The target is a DUF2312 domain-containing protein from Methylocystaceae.

Target sequence: MGPDDRSFLEQMATTLDASIRELESDAEHLSADIGEERVAELRAFFRRELEPIDLEEIRGTLDFDDRRLLSLWVRLERNRARRVAAGRKTMALDAGREDIDVSAYDKSKKT

Starting minibinder sequence: SREELRKALLRKLRRLKREHDAIDAVKRALVAAGDPRPRREIGRLAGELYVLNLAIEDTADQYFLAMD

Every structure and every verdict on binding here comes from computation, and none has been measured.

## Candidate 1

The mutation p.Met67His replaces a methionine on the binder's second helix that rests against target Asp5, Phe8, Leu9 and Lys89. Computed binding goes down relative to the parent, here the starting design. The variant cannot be placed reliably on the target, perhaps because a polar ring is a poor substitute for a flexible, nonpolar chain.

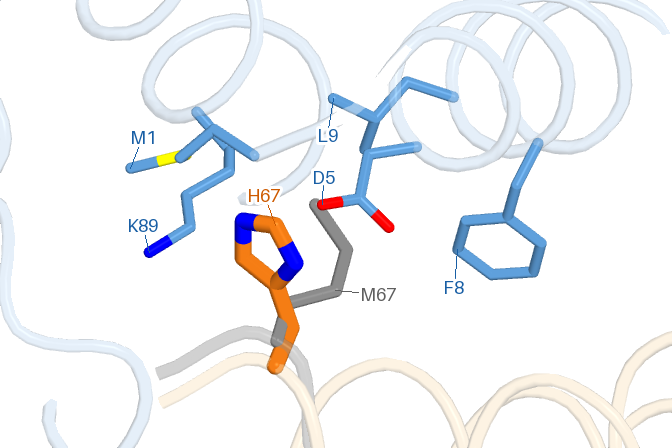
Binder p.Met67His is overlaid on the parent's pose, with the old side chain gray, the new one orange, and target Asp5, Phe8, Leu9 and Lys89 blue. These views use one predicted model apiece and draw its polar contacts as dashes; the discussion ignores those that don't recur across predictions.

## Candidate 2

On the binder's first helix, p.Leu10Ala shortens a residue that touches target Asp4 and Phe8. The mutation is predicted to be deleterious. No dependable binding geometry emerges, and alanine is probably too short to reach the target's aromatic ring.

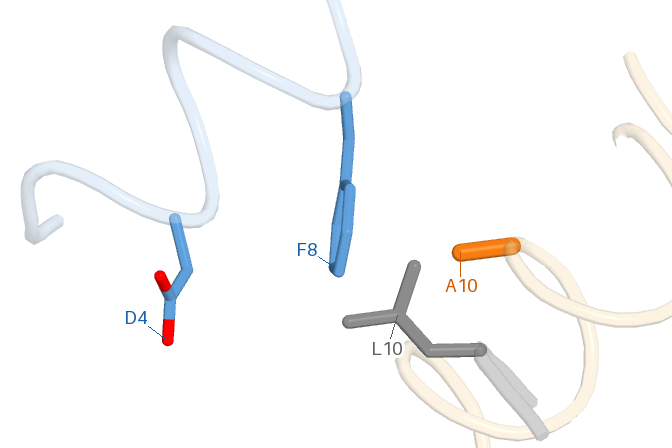
Binder p.Leu10Ala is shown with target Asp4 and Phe8.

## Candidate 3

In p.Arg6Met, the binder gives up a first-helix arginine that only grazes target Met1 and Asp5. This is expected to reduce affinity. The docking is uncertain, but a positive charge near the target's aspartate may matter even without close contact.

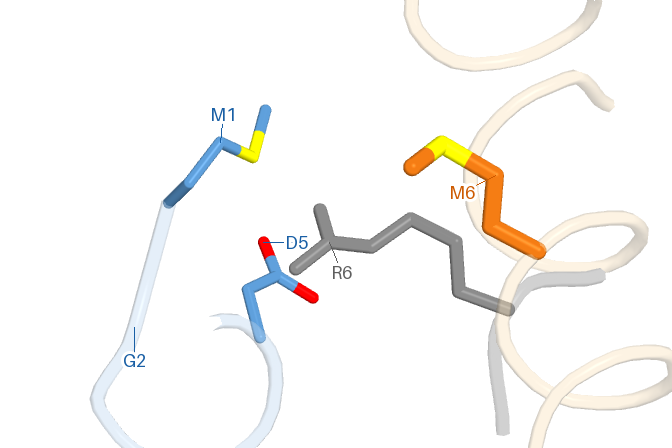
Binder p.Arg6Met is shown with target Met1, Gly2 and Asp5.

## Candidate 4

Binder Tyr63, on the second helix, hydrogen-bonds to target Asp5 and lies against both that residue and Phe8. With p.Tyr63Val, the design underperforms in silico. Its position on the target is unresolved, plausibly because valine offers neither a hydroxyl nor a broad ring.

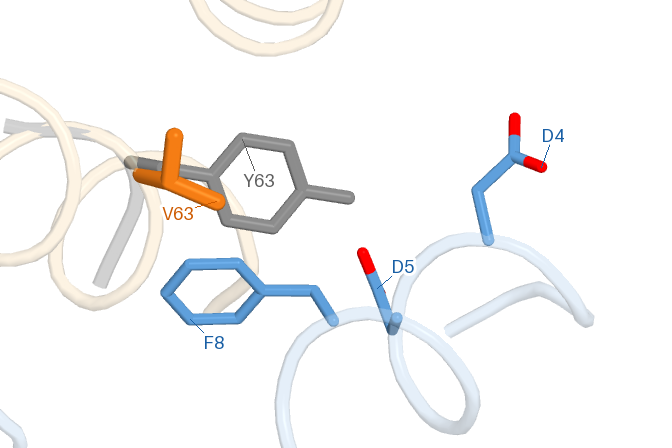
Binder p.Tyr63Val is overlaid on the parent's pose beside target Asp4, Asp5 and Phe8.

## Candidate 5

The mutation p.Met67Leu keeps a hydrophobic residue where the binder meets target Asp5, Phe8, Leu9 and Lys89. It is predicted to destabilize the complex, and no trustworthy arrangement results. Taken with histidine, leucine suggests that methionine's reach and flexibility count as well as its nonpolar character.

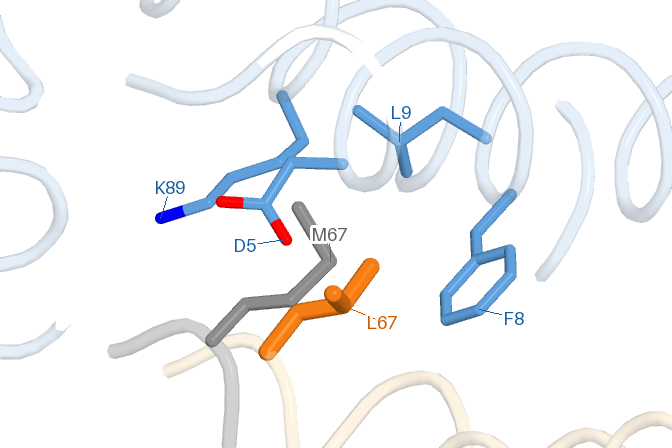
Binder p.Met67Leu is shown with target Asp5, Phe8, Leu9 and Lys89.

## Candidate 6

With p.Tyr63Lys, a positive charge replaces the binder ring that engages target Asp5 and Phe8. Computed binding goes down, and the new contacts cannot be assigned. Lysine could in principle pair with the aspartate, but that apparently does not make up for losing tyrosine's aromatic surface.

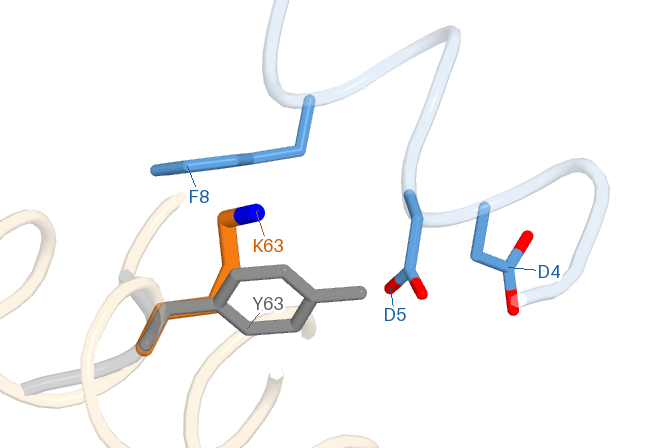
Binder p.Tyr63Lys is overlaid on the parent's pose near target Asp4, Asp5 and Phe8.

## Candidate 7

In p.Met67Trp, the largest side chain replaces the binder methionine beside target Asp5, Phe8, Leu9 and Lys89. The candidate underperforms in silico and has no well-defined docking. A rigid indole may be unable to follow a surface to which methionine can adapt.

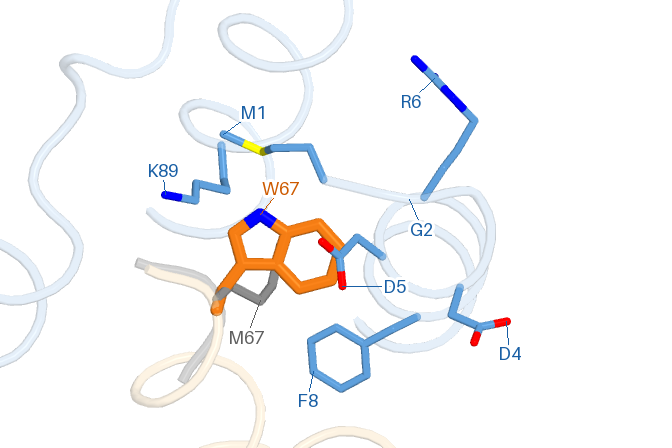
Binder p.Met67Trp is overlaid on the parent's pose near target Met1, Asp5, Phe8 and Lys89.

## Candidate 8

Binder Asp61, on the second helix, forms a salt bridge with target Arg82. The mutation p.Asp61Leu is expected to reduce affinity. Although the resulting structure is uncertain, leucine cannot form the ion pair, which is the likely cost.

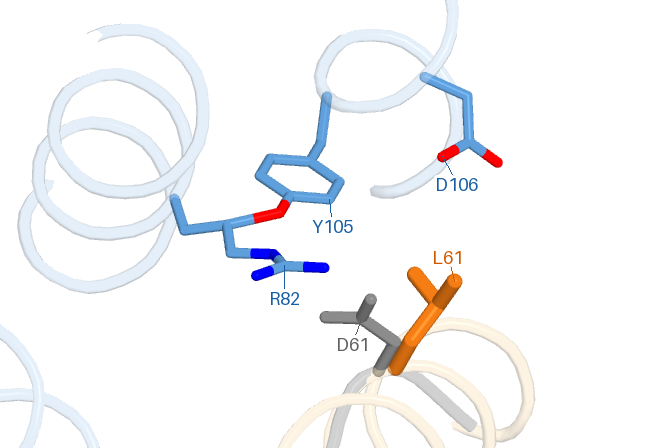
Binder p.Asp61Leu is overlaid on the parent's pose beside target Arg82, Tyr105 and Asp106.

## Candidate 9

The mutation p.Arg6Tyr puts an aromatic ring where the binder lightly brushes target Met1 and Asp5. It is predicted to be deleterious, and the binding mode is left unclear. Tyrosine and methionine are both uncharged, so the loss of arginine's charge could explain both results.

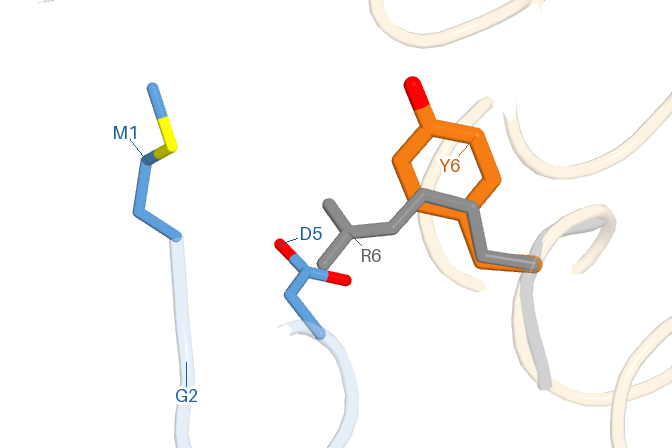
Binder p.Arg6Tyr is overlaid on the parent's pose near target Met1, Gly2 and Asp5.

## Candidate 10

At the binder's C-terminal tail, p.Asp68Val changes a residue with no persistent target contact. Computed binding goes down, and the variant finds no reliable placement. The parent's contacts do not explain this result.

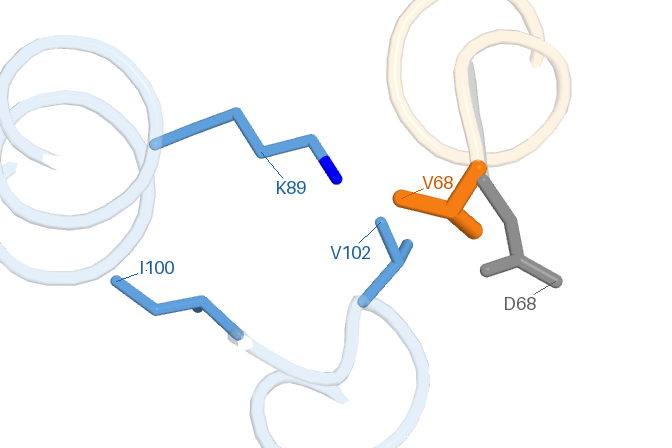
Binder p.Asp68Val is overlaid on the parent's pose with target Lys89, Ile100 and Val102.

## Candidate 11

The mutation p.Glu57Asp removes one methylene from a second-helix binder residue that forms a salt bridge with target Arg75. The change is predicted to destabilize the complex. No firm geometry is available, but since the charge is preserved, shorter reach is a reasonable explanation.

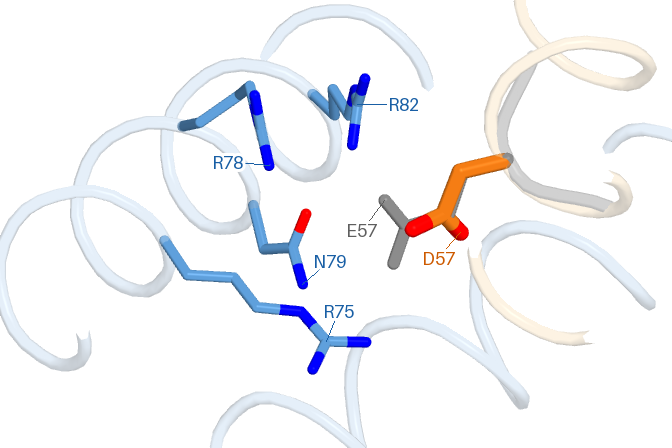
Binder p.Glu57Asp is overlaid on the parent's pose beside target Arg75, Arg78, Asn79 and Arg82.

## Candidate 12

The parent is still the starting design, and p.Leu10Arg replaces its leucine next to target Asp4 and Phe8. The mutation is expected to enhance affinity greatly, and this candidate becomes the parent.

Binder Arg10 keeps both contacts and adds salt bridges to target Asp4 and Asp5. Arginine probably suits this site because its hydrocarbon stem can cover the ring while its charged tip pairs with the acids. Elsewhere, binder Leu13 gains contact with target Gln11 and Met12, and binder Ile56 with target Met12. Binder Ala60 and Phe64 lose contact with target Phe8, and Phe64 also leaves target Met12.

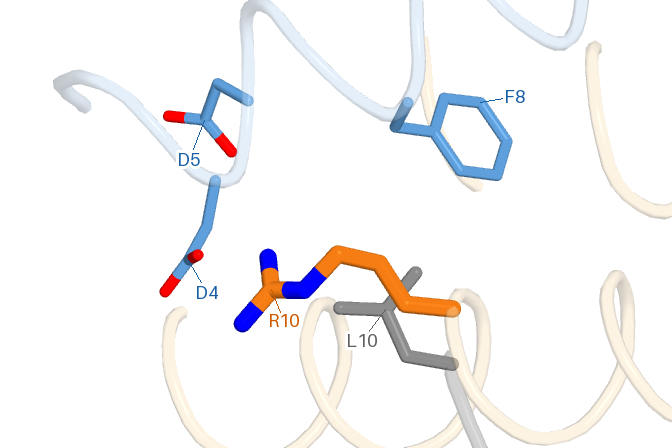
Binder p.Leu10Arg is shown with target Asp4, Asp5 and Phe8.

## Candidate 13

In the new parent, binder Arg6 forms a salt bridge with target Asp5. With p.Arg6His, computed binding goes down sharply, and the complex can no longer be modelled with confidence. Histidine is shorter and mostly uncharged at neutral pH, so it probably cannot sustain the bridge.

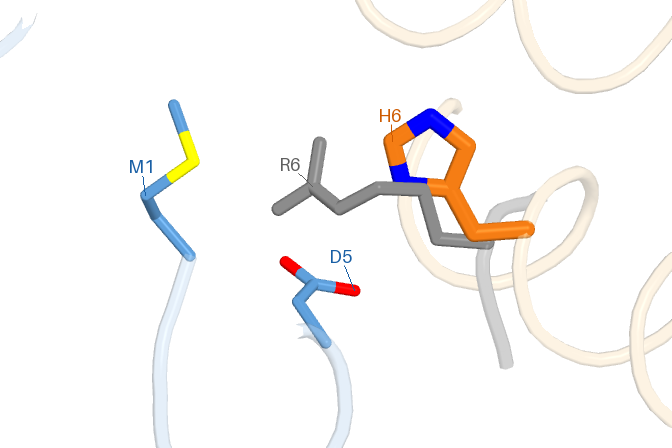
Binder p.Arg6His is shown with target Met1 and Asp5.

## Candidate 14

On the binder's second helix, p.Tyr50Trp enlarges a ring that makes only glancing contact with target Arg75. The mutation is predicted to be beneficial and joins Arg10 in the parent.

Binder Trp50 lies against target Ser71, Leu72 and Arg75, and binder Leu54 now reaches that arginine too. The broader indole likely spans a gap that tyrosine leaves open, burying more surface at this end of the interface.

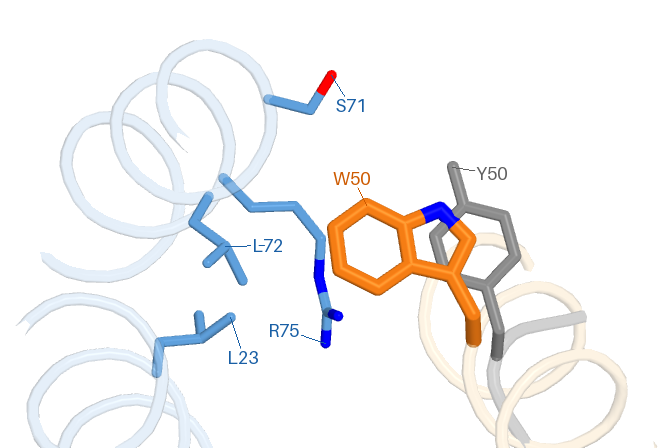
Binder p.Tyr50Trp is shown with target Leu23, Ser71, Leu72 and Arg75.

## Candidate 15

The mutation p.Glu57Asp returns in a different setting, where binder Glu57 nestles against target Arg75, Asn79 and Arg82, pairing with both arginines and hydrogen-bonding to the asparagine. The candidate underperforms in silico by a wide margin.

Binder Asp57 instead bridges target Arg78 and Arg82, and the binder shifts. Its Leu13 loses target Gln11 and Met12, and its Trp50 loses target Ser71, while its Arg14 and Phe64 pick up target Phe8 and Met12, respectively. The shorter acid seems to find partners only at the expense of the fit elsewhere.

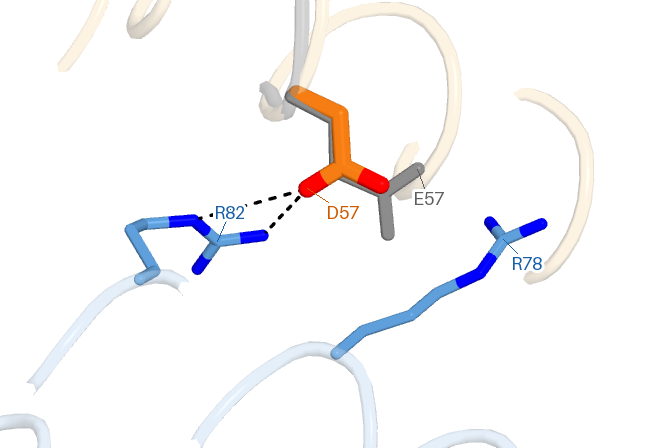
Binder p.Glu57Asp is shown with target Arg78 and Arg82, with the parent overlaid on the variant's pose.

## Candidate 16

On the binder's first helix, p.Leu13Phe replaces a leucine that touches target Phe8, Gln11 and Met12. It is predicted to stabilize the complex and is carried forward with Arg10 and Trp50.

Binder Phe13 retains target Phe8 and Met12 and exchanges Gln11 for Thr15, while binder Arg14 gains a hydrogen bond to target Gln11. Target Met12 now meets binder Tyr63 and Phe64 in place of Ile56. Those two rings give up packing against target Asp5 and Leu9, respectively. The gain may come from surrounding the target's polarizable methionine with aromatic side chains.

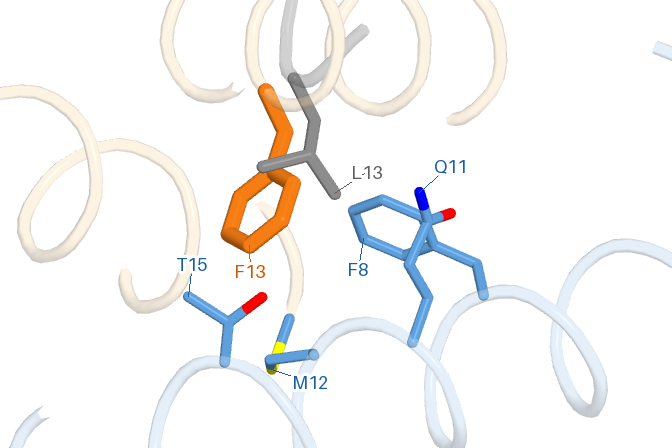
Binder p.Leu13Phe is shown with target Phe8, Gln11, Met12 and Thr15.

## Candidate 17

Binder Tyr63 now sits against target Phe8 and Met12 and still hydrogen-bonds to target Asp5. Replacing it through p.Tyr63Arg is expected to reduce affinity severely, and no credible docking remains. As with valine and lysine, the likely cause is the loss of a ring that combines nonpolar packing with a well-placed hydroxyl.

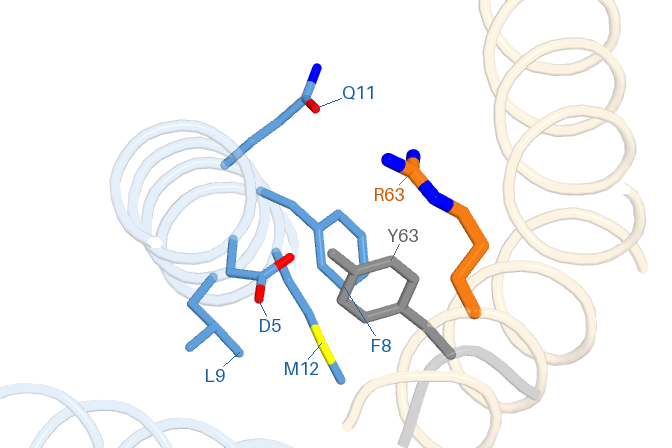
Binder p.Tyr63Arg is shown with target Asp5, Phe8, Leu9, Gln11 and Met12.

## What the predictions favor

The best design is candidate 16, p.Leu10Arg/p.Leu13Phe/p.Tyr50Trp, which far outperforms the starting design in silico and has a confidently predicted interface.

Final sequence: SREELRKALRRKFRRLKREHDAIDAVKRALVAAGDPRPRREIGRLAGELWVLNLAIEDTADQYFLAMD

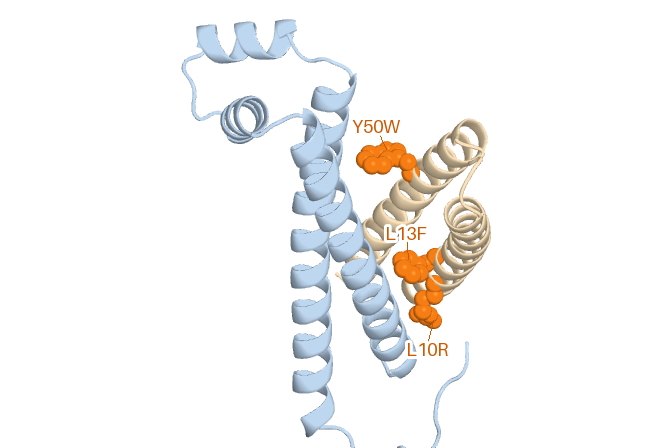
The whole final complex is shown with the target pale blue, the binder pale orange and the side chains of p.Leu10Arg/p.Leu13Phe/p.Tyr50Trp as orange spheres.

Near the target's acidic N-terminus, the predictions favor long, positive side chains. Binder Arg6 and Arg10 both pair with target Asp5, and Arg10 also covers target Phe8. Around target Met12 they favor aromatic rings, supplied by binder Phe13, Tyr63 and Phe64. Binder Met67 adds a flexible, nonpolar contact with target Met1, Leu9, Lys89 and Leu93.

The target's basic helix is best met by acids of suitable length. Binder Glu57 reaches target Arg75, Asn79 and Arg82, binder Asp61 pairs with target Arg82, and in the final model binder Asp68 pairs with target Lys89. A large ring at binder position 50 extends the interface to target Ser71 and Leu72.

On the binder, the predictions argue against removing the charge at positions 6, 61 or 68, truncating position 10, shortening Glu57, or exchanging Met67 for histidine, leucine or tryptophan. A nearby target acid is also not reason enough to add a positive charge: arginine is favored at position 10, whereas at position 63 both lysine and arginine fall behind tyrosine.